Biochemist: This site on an ArsC family transcriptional regulator from Campylobacter mixes greasy side chains with charged ones. How does a nanobody cover the first kind without stranding the second away from water?

The target: MKLYGIKNCNSVKKAMIALEKFNFEFLDIKKIDKEILSSWLKQKTFEELINTNGTTAKKLALTKDKLKNLNKEELENLILENPSIIKRPVVEFKNEIFVSKEYEKLL

The starting nanobody: QVQLVETGGGLVQPGGSLRLSCTASGFTFSSYNMYWVRQAPGKGLEWLSEISSSGGSTSYADSVKGRFTISRDNAKNTLYLQMNSLQPDDTAVYFCAKLRDFFTGSFGHSFYWGQGTQVTVSS

Predicted starting complex, target first:
């Protein structure tokens, strides 16, 4: 199991506690590359990955409507340049991706 | 070595109150955020609350917000949880916890735990 997050994020800490039994590898979500992001996009949409309600999303004036008007390359670059807009955590387990609270399906 | 010892659990009636304590040793207590976590019978671990190293910032799970109060006394190396308006669903083993120092690529357990203290809410 791989858990992508930020150490000082409450949602990540909650997931780390809930997933304690899995002996997961912790990875910095801010250091993902295009290959990792492309692998996630095989299973999840940009709308499923992007948090439009956070502080960074508000600074960038990101709305759900704006996301629909950006092409794939623009959205990928937006995420790679602003990785804090990704919903946290992202959990990889047995080739499946769990975003935000979706890891609760493993409990 | 890190040691965390929880006390103050017991049997209480619905609507009752308890105050849990956690005595810490083996690390600089005032340098770390501290956590309360519980495990109900047959359930996984549930995060309840966090308090910053200074005590200036706190956060709570929705299930306990308004009923539970986390606090700390850094001079006594002690963490507290005041639990009010207890309900049968609050029956659990309660743990205090410290986040392990970890980095990108770290494996294994993320927290140090105490042995826990049993809280039973029953009429």
């Amino acid at each position: 199991m791989k858990l992508y997050g930020i150490k000082n994020c409450n949602s990540v800490k909650k997931a780390m506690i809930a997933l304690e039994k899995f002996n997961f590898e912790f990875l910095d979500i801010k250091k993902i590359d295009k290959e990792i992001l492309s692998s996630w996009l095989k299973q999840k949409t940009f709308e499923e990955l992007i948090n439009t309600n956070g502080t960074t999303a508000k600074k960038l004036a990101l709305t759900k409507d704006k996301l629909k008007n950006l092409n794939k390359e623009e959205l990928e670059n937006l995420i790679l340049e602003n990785p804090s807009i990704i919903k946290r955590p992202v959990v990889e387990f047995k080739n499946e991706i769990f975003v935000s609270k979706e890891y609760e399906k493993l409990l | 070595q890190v040691q965390l010892v929880e006390t103050g659990g017991g049997l209480v009636q619905p609507g009752g109150s308890l105050r849990l304590s956690c005595t810490a040793s083996g690390f600089t207590f005032s340098s770390y955020n501290m956590y309360w976590v519980r495990q109900a019978p047959g359930k996984g671990l549930e995060w309840l609350s966090e308090i910053s190293s200074s005590g200036g910032s706190t956060s709570y799970a929705d299930s306990v917000k308004g009923r539970f109060t986390i606090s700390r006394d850094n001079a006594k190396n002690t963490l507290y949880l005041q639990m009010n308006s207890l309900q049968p669903d609050d029956t659990a083993v309660y743990f205090c916890a410290k986040l392990r120092d970890f980095f990108t690529g770290s494996f294994g357990h993320s927290f140090y735990w105490g042995q826990g203290t049993q809280v039973t809410v029953s009429s």

Structural biologist: The structures and outcomes are computed rather than measured, so read every binding effect as a prediction. Numbering runs sequentially along each chain, without an antibody scheme. Each trial alters the nanobody and is compared with the best design so far, the incumbent.

Biochemist: Is N33→G, in CDR1, predicted to bind more strongly?

Structural biologist: No, it appears comparable. The asparagine only grazes target K13 and glycine has no steady contact, so there is probably little to lose. The starting design remains the incumbent.

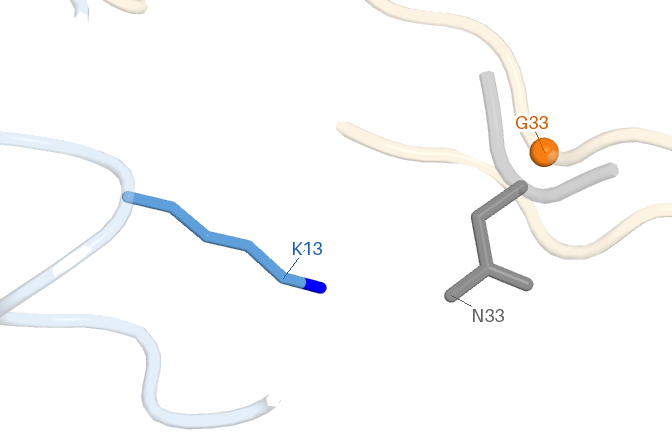
N33→G near target K13, with the old side chain gray, the new one orange and target residues blue. The close-ups each come from a single predicted structure, whose polar contacts are dashed; some don't hold up in repeat predictions, and the text doesn't count them.

Biochemist: Should I prioritize F107→Y, in CDR3?

Structural biologist: No particular reason; predicted binding is unchanged. Both rings rest on E25 in a target strand. Tyrosine adds a hydrogen bond to it, which may merely replace bonds to water. F107 stays.

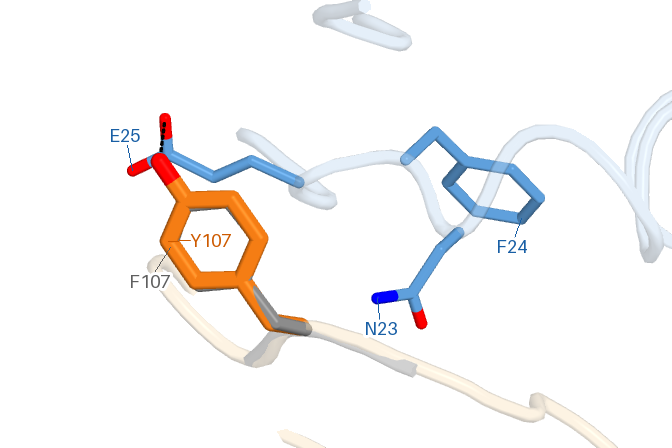
F107→Y beside target N23, F24 and E25.

Biochemist: Judge E50→Q in CDR2 with F103→Y in CDR3: does binding drop?

Structural biologist: Yes, predicted binding drops sharply. In the incumbent, E50 forms a salt bridge with target K13, while F103 brushes target K7 and F26. The variant cannot be placed reliably, and neither substitution can be blamed separately.

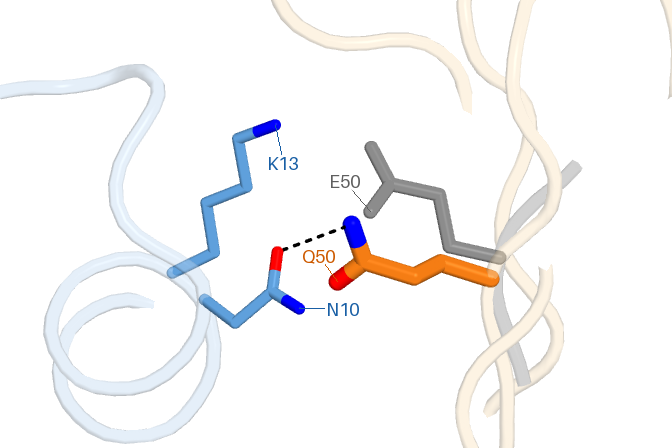
E50→Q beside target N10 and K13.

Biochemist: Is L99→F, in CDR3, a gain-of-binding variant?

Structural biologist: No, it is predicted to be neutral. Leucine scarcely reaches target M16, whereas phenylalanine lies against target K13 and M16. But binder W113 loses its hydrogen bond to target E20, perhaps offsetting the added packing. L99 stays.

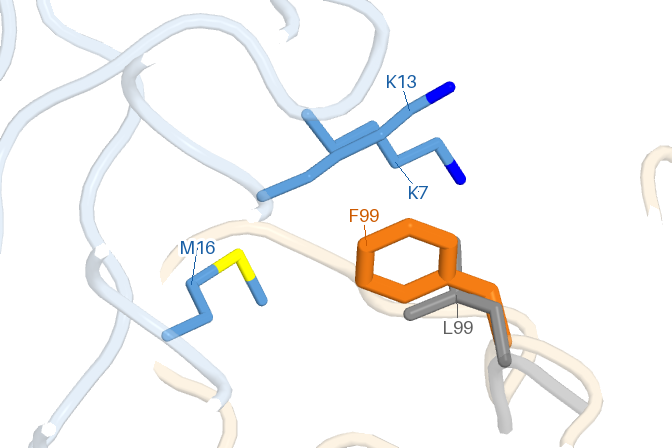
L99→F with target K7, K13 and M16.

Biochemist: Is F111→G, late in CDR3, predicted to bind more strongly?

Structural biologist: No, it appears to bind far more weakly, with no dependable pose. The ring covers I17 on the target helix, and removing it probably leaves a gap in the hydrophobic contact.

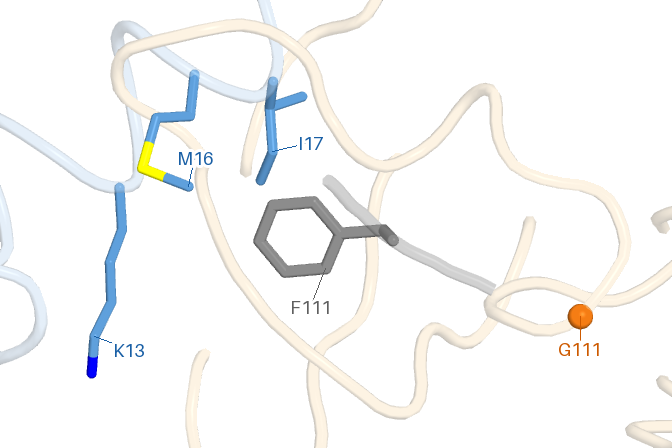
F111→G laid onto the earlier pose, with target K13, M16 and I17.

Biochemist: Does H109→G, in the same loop, deserve priority?

Structural biologist: Not especially; modelled binding is about the same. Histidine touches and hydrogen-bonds to target E20, while glycine just skims target E20 and N23. Binder W113 also loses its bond to that glutamate, suggesting that these bonds contribute little overall. H109 stays.

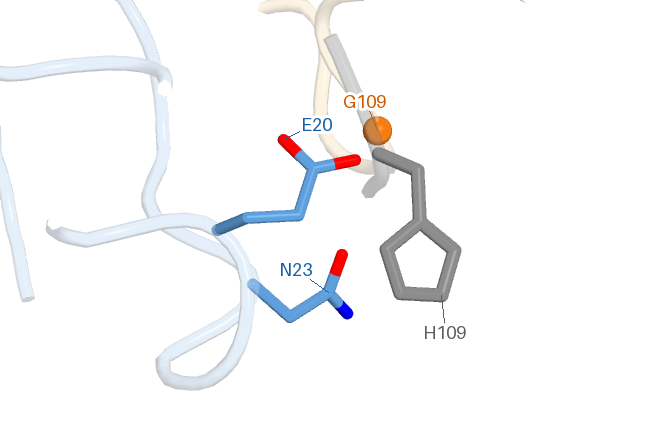
H109→G beside target E20 and N23.

Biochemist: Judge the charge reversal E50→K: does binding drop?

Structural biologist: No, it holds steady in the prediction. The salt bridge to target K13 disappears and lysine finds no steady partner, but the nanobody adopts a different pose. The contacts don't explain the tie or show that the original pose tolerates lysine. E50 stays.

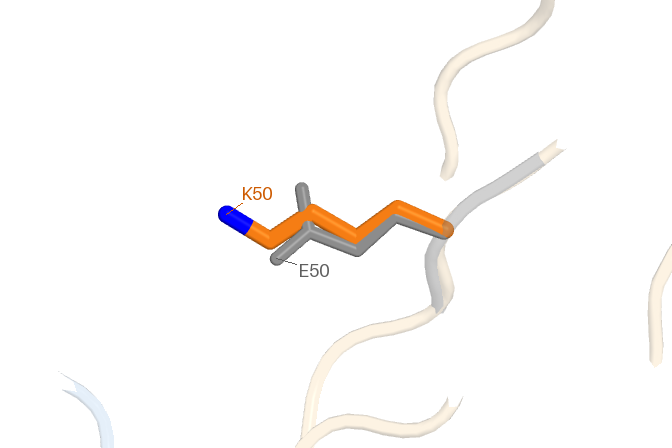
E50→K with the old binder laid onto the new pose and no target residue close enough to draw.

Biochemist: Does F111→L count as a gain?

Structural biologist: No, its predicted effect is neutral. Leucine still covers target I17 and adds packing and a backbone hydrogen bond with target E20. Binder Y35 shifts from target K13 to I17, binder V37 loses that isoleucine, and binder F107 gains target N23 and F24. Given the glycine result, hydrophobic bulk seems to matter more than aromaticity. F111 stays.

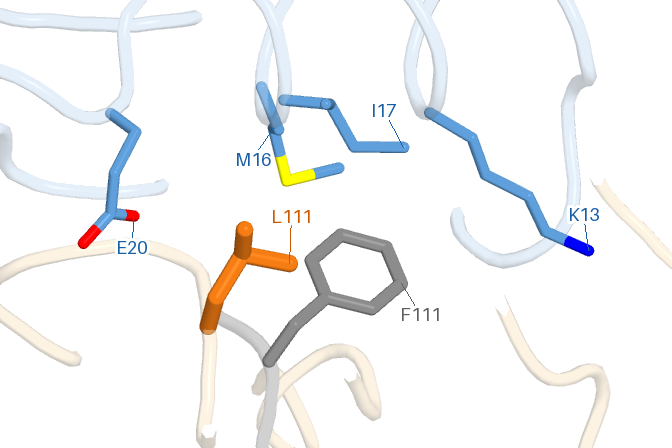
F111→L with target K13, M16, I17 and E20.

Biochemist: Is F103→D with F107→A predicted to bind more strongly?

Structural biologist: No, it appears comparable, so neither is kept. Aspartate hardly reaches target K7, and alanine still meets target E25, suggesting that the ring at 107 is dispensable. Binder T104 gains contact with target D28, while binder S110 loses target M16.

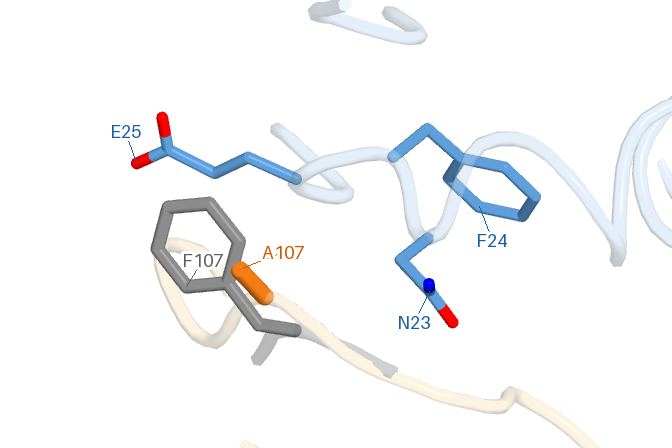
F107→A beside target N23, F24 and E25.

Biochemist: Should I prioritize F107→K?

Structural biologist: No particular reason; predicted binding is unchanged. Lysine lies against target E25 as the ring does, without forming a salt bridge. Binder E50 and T104 add packing on target K13 and D28, respectively, and binder S110 loses target M16. The incumbent stands.

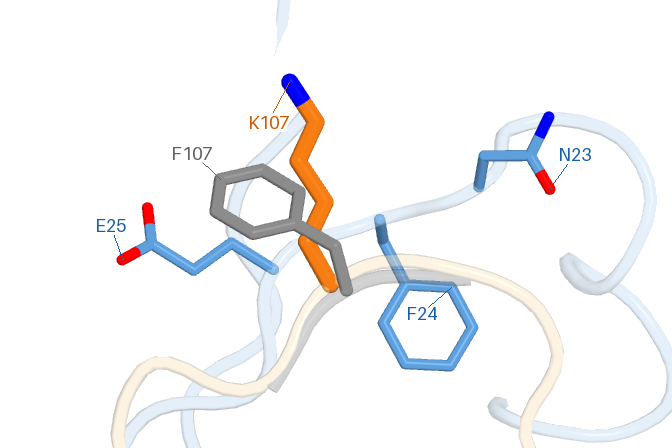
F107→K beside target N23, F24 and E25.

Biochemist: Judge S110→D, in CDR3: does binding drop?

Structural biologist: Yes, predicted binding falls steeply, leaving no trustworthy pose. Serine sits against target M16 and makes a backbone hydrogen bond with target E20. A carboxylate here would probably be poorly hydrated beside the methionine and repelled by the glutamate.

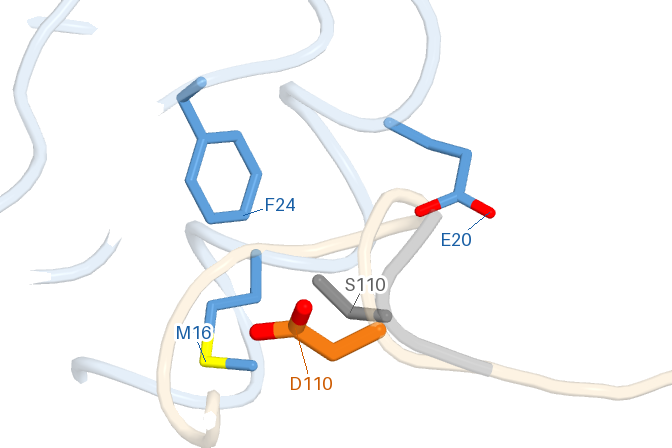
S110→D laid onto the earlier pose, with target M16, E20 and F24.

Biochemist: Is F103→S with F107→A a gain-of-binding variant?

Structural biologist: No, it is computed to be neutral, and neither is kept. Serine gives up the faint contacts of F103, while alanine retains target E25. Binder T104 picks up target F26 and binder S110 loses target M16. Neither replaced ring seems essential.

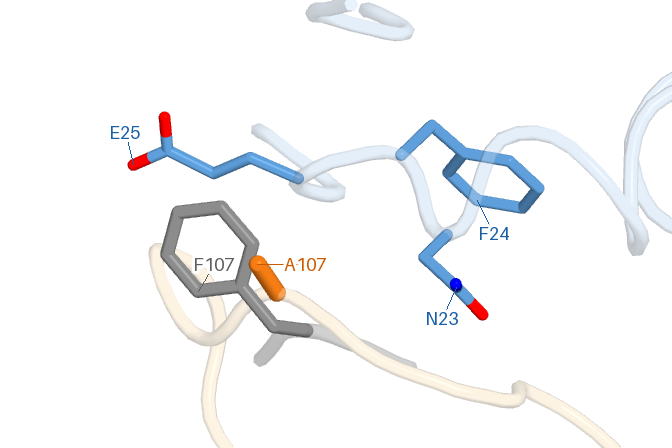
F107→A with target N23, F24 and E25.

Biochemist: Is F107→I with G108→W predicted to bind more strongly?

Structural biologist: No, it appears much weaker and has no reliable placement. In the incumbent, F107 rests on target E25 and G108 lightly touches target N23 and F24. Since position 107 accepts varied side chains, I suspect that tryptophan crowds the interface or distorts the loop, but this pair cannot establish that.

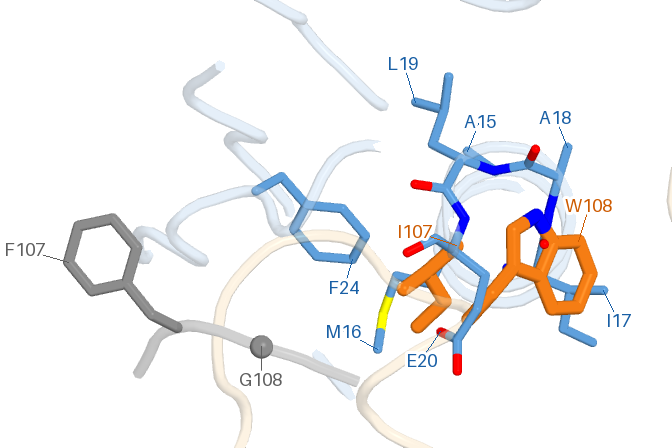
F107→I and G108→W laid onto the earlier pose, with target A15, M16, I17, A18, L19, E20 and F24.

Biochemist: Should I prioritize T104→D with F107→Y, both in CDR3?

Structural biologist: Yes; predicted binding rises, and this pair enters the incumbent. Threonine leans on target L27, whereas aspartate lies against target D28, hydrogen-bonds to its backbone and forms a salt bridge with target K31. Tyrosine keeps the contact with target E25. Because F107→Y alone is neutral, the aspartate probably supplies the gain.

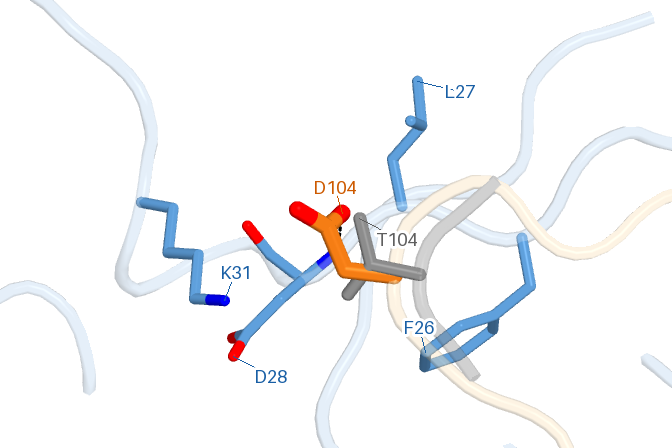
T104→D with target F26, L27, D28 and K31.

Biochemist: Judge F102→Y with H109→S, also in CDR3: does binding drop?

Structural biologist: Yes, predicted binding drops far below the new incumbent's, with no credible pose. F102 nestles against target K7, M16 and F26 and makes a backbone hydrogen bond with that lysine; H109 bonds to target E20. Burying a hydroxyl at 102 might be costly, though the serine's effect cannot be separated.

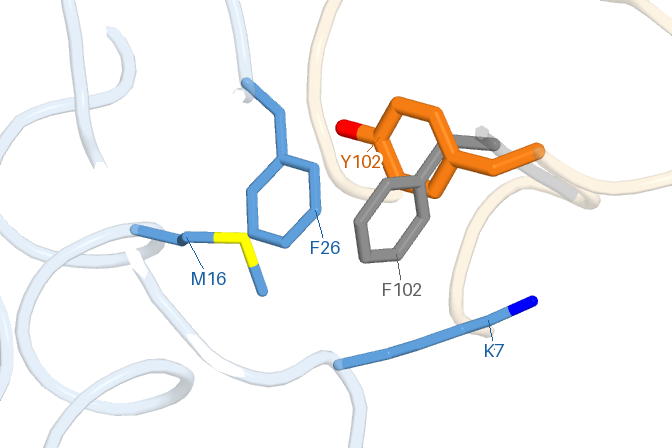
F102→Y laid onto the earlier pose, with target K7, M16 and F26.

Biochemist: Does E50→L with F102→I count as a gain?

Structural biologist: No, it is predicted to lose heavily, and its placement is uncertain. Leucine cannot make the salt bridge to target K13, and branched isoleucine may fit poorly where the flat ring meets target M16 and F26. Either or both could be responsible.

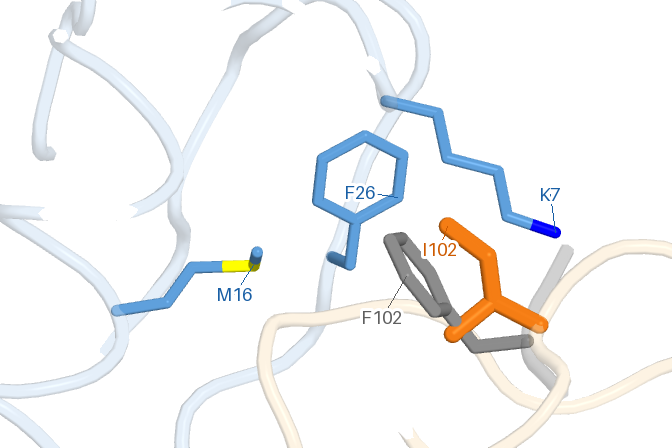
F102→I laid onto the earlier pose, with target K7, M16 and F26.

Biochemist: Is F103→D alone predicted to strengthen this incumbent's binding?

Structural biologist: No, it appears comparable. Both side chains only graze target F26, and the new charge finds no partner. F103 stays.

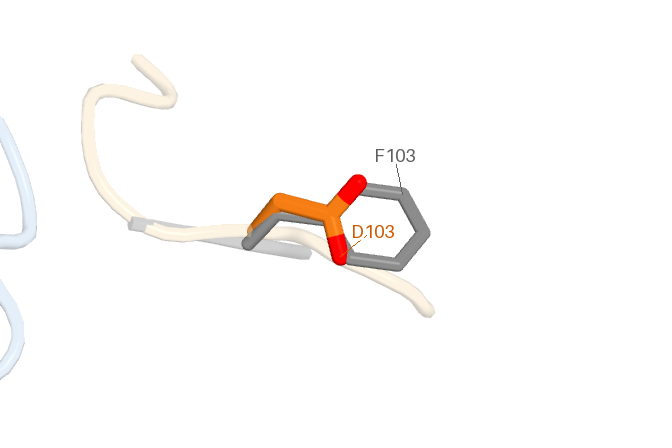
F103→D, with no target residue close enough to draw.

Biochemist: Should I prioritize S110→F?

Structural biologist: Yes; predicted binding rises, making this the incumbent. Serine packs only against target M16, while phenylalanine reaches target M16, F24 and F26. Binder D104 also gains contact with target L27. Covering the hydrophobic patch apparently outweighs losing the hydrogen bonds to target E20 from binder positions 110 and 113. A greasy setting would also explain why aspartate fares badly here.

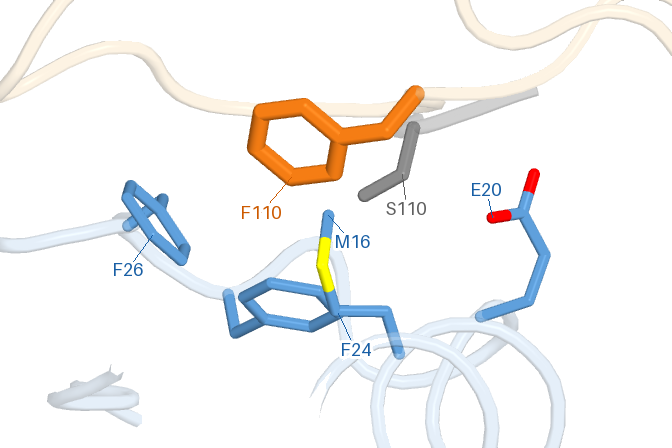
S110→F with target M16, E20, F24 and F26.

Biochemist: Judge F103→D with F110 now present: does binding drop?

Structural biologist: No, predicted binding climbs, and D103 joins the incumbent. Where phenylalanine merely brushes target K7 and F26, aspartate now forms a salt bridge with that lysine. Binder Y107 gains packing on target N23 and F24 but loses a hydrogen bond to target E25. Binder H109 bonds to the backbone of target E20, and binder D104 leaves target L27. Perhaps F110 settles the loop so that the aspartate can reach a partner it misses in the earlier backgrounds.

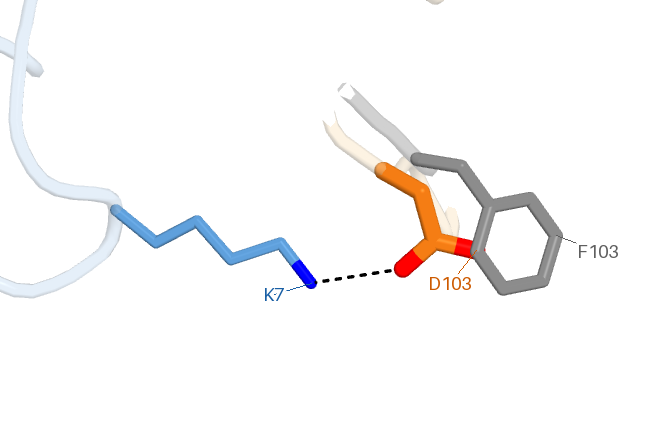
F103→D beside target K7.

Biochemist: Which design ranks best overall?

Structural biologist: The one carrying F103→D, T104→D, F107→Y and S110→F. Its predicted binding is far better than the start's, and its interface is modelled with confidence.

Its sequence: QVQLVETGGGLVQPGGSLRLSCTASGFTFSSYNMYWVRQAPGKGLEWLSEISSSGGSTSYADSVKGRFTISRDNAKNTLYLQMNSLQPDDTAVYFCAKLRDFDDGSYGHFFYWGQGTQVTVSS

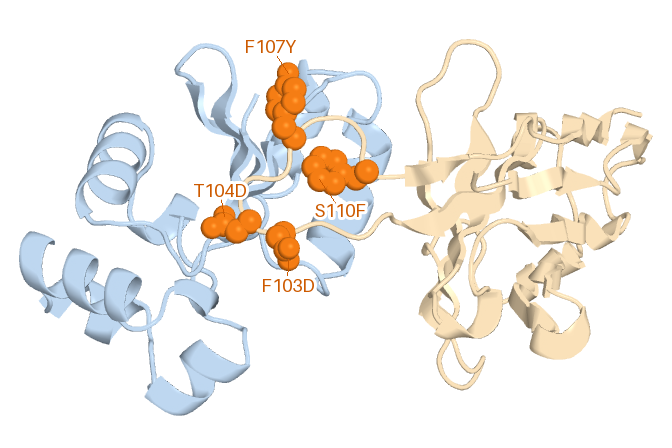
The final complex, with the target pale blue, the binder pale orange and side chains that differ from the start as orange spheres.

Biochemist: So what does this target want from a binder?

Structural biologist: The predictions favor a hydrophobic center flanked by acids. Binder F102 and F110 cover the patch around target M16 and F26. A bulky hydrophobe at binder 111, phenylalanine or leucine, covers target I17, which framework V37, W47 and W113 also contact in the final design. Binder E50, D103 and D104 pair with target K13, K7 and K31, respectively, though D103 helps only in the background containing F110. Binder G105, S106 and G108 make backbone-to-backbone hydrogen bonds with target F26 and F24, while position 107 tolerates varied side chains.

The predictions disfavor glycine at binder 111 and aspartate at 110. Less certainly, because the evidence comes from paired substitutions, they argue against adding bulk at 108, replacing F102 or making E50 neutral.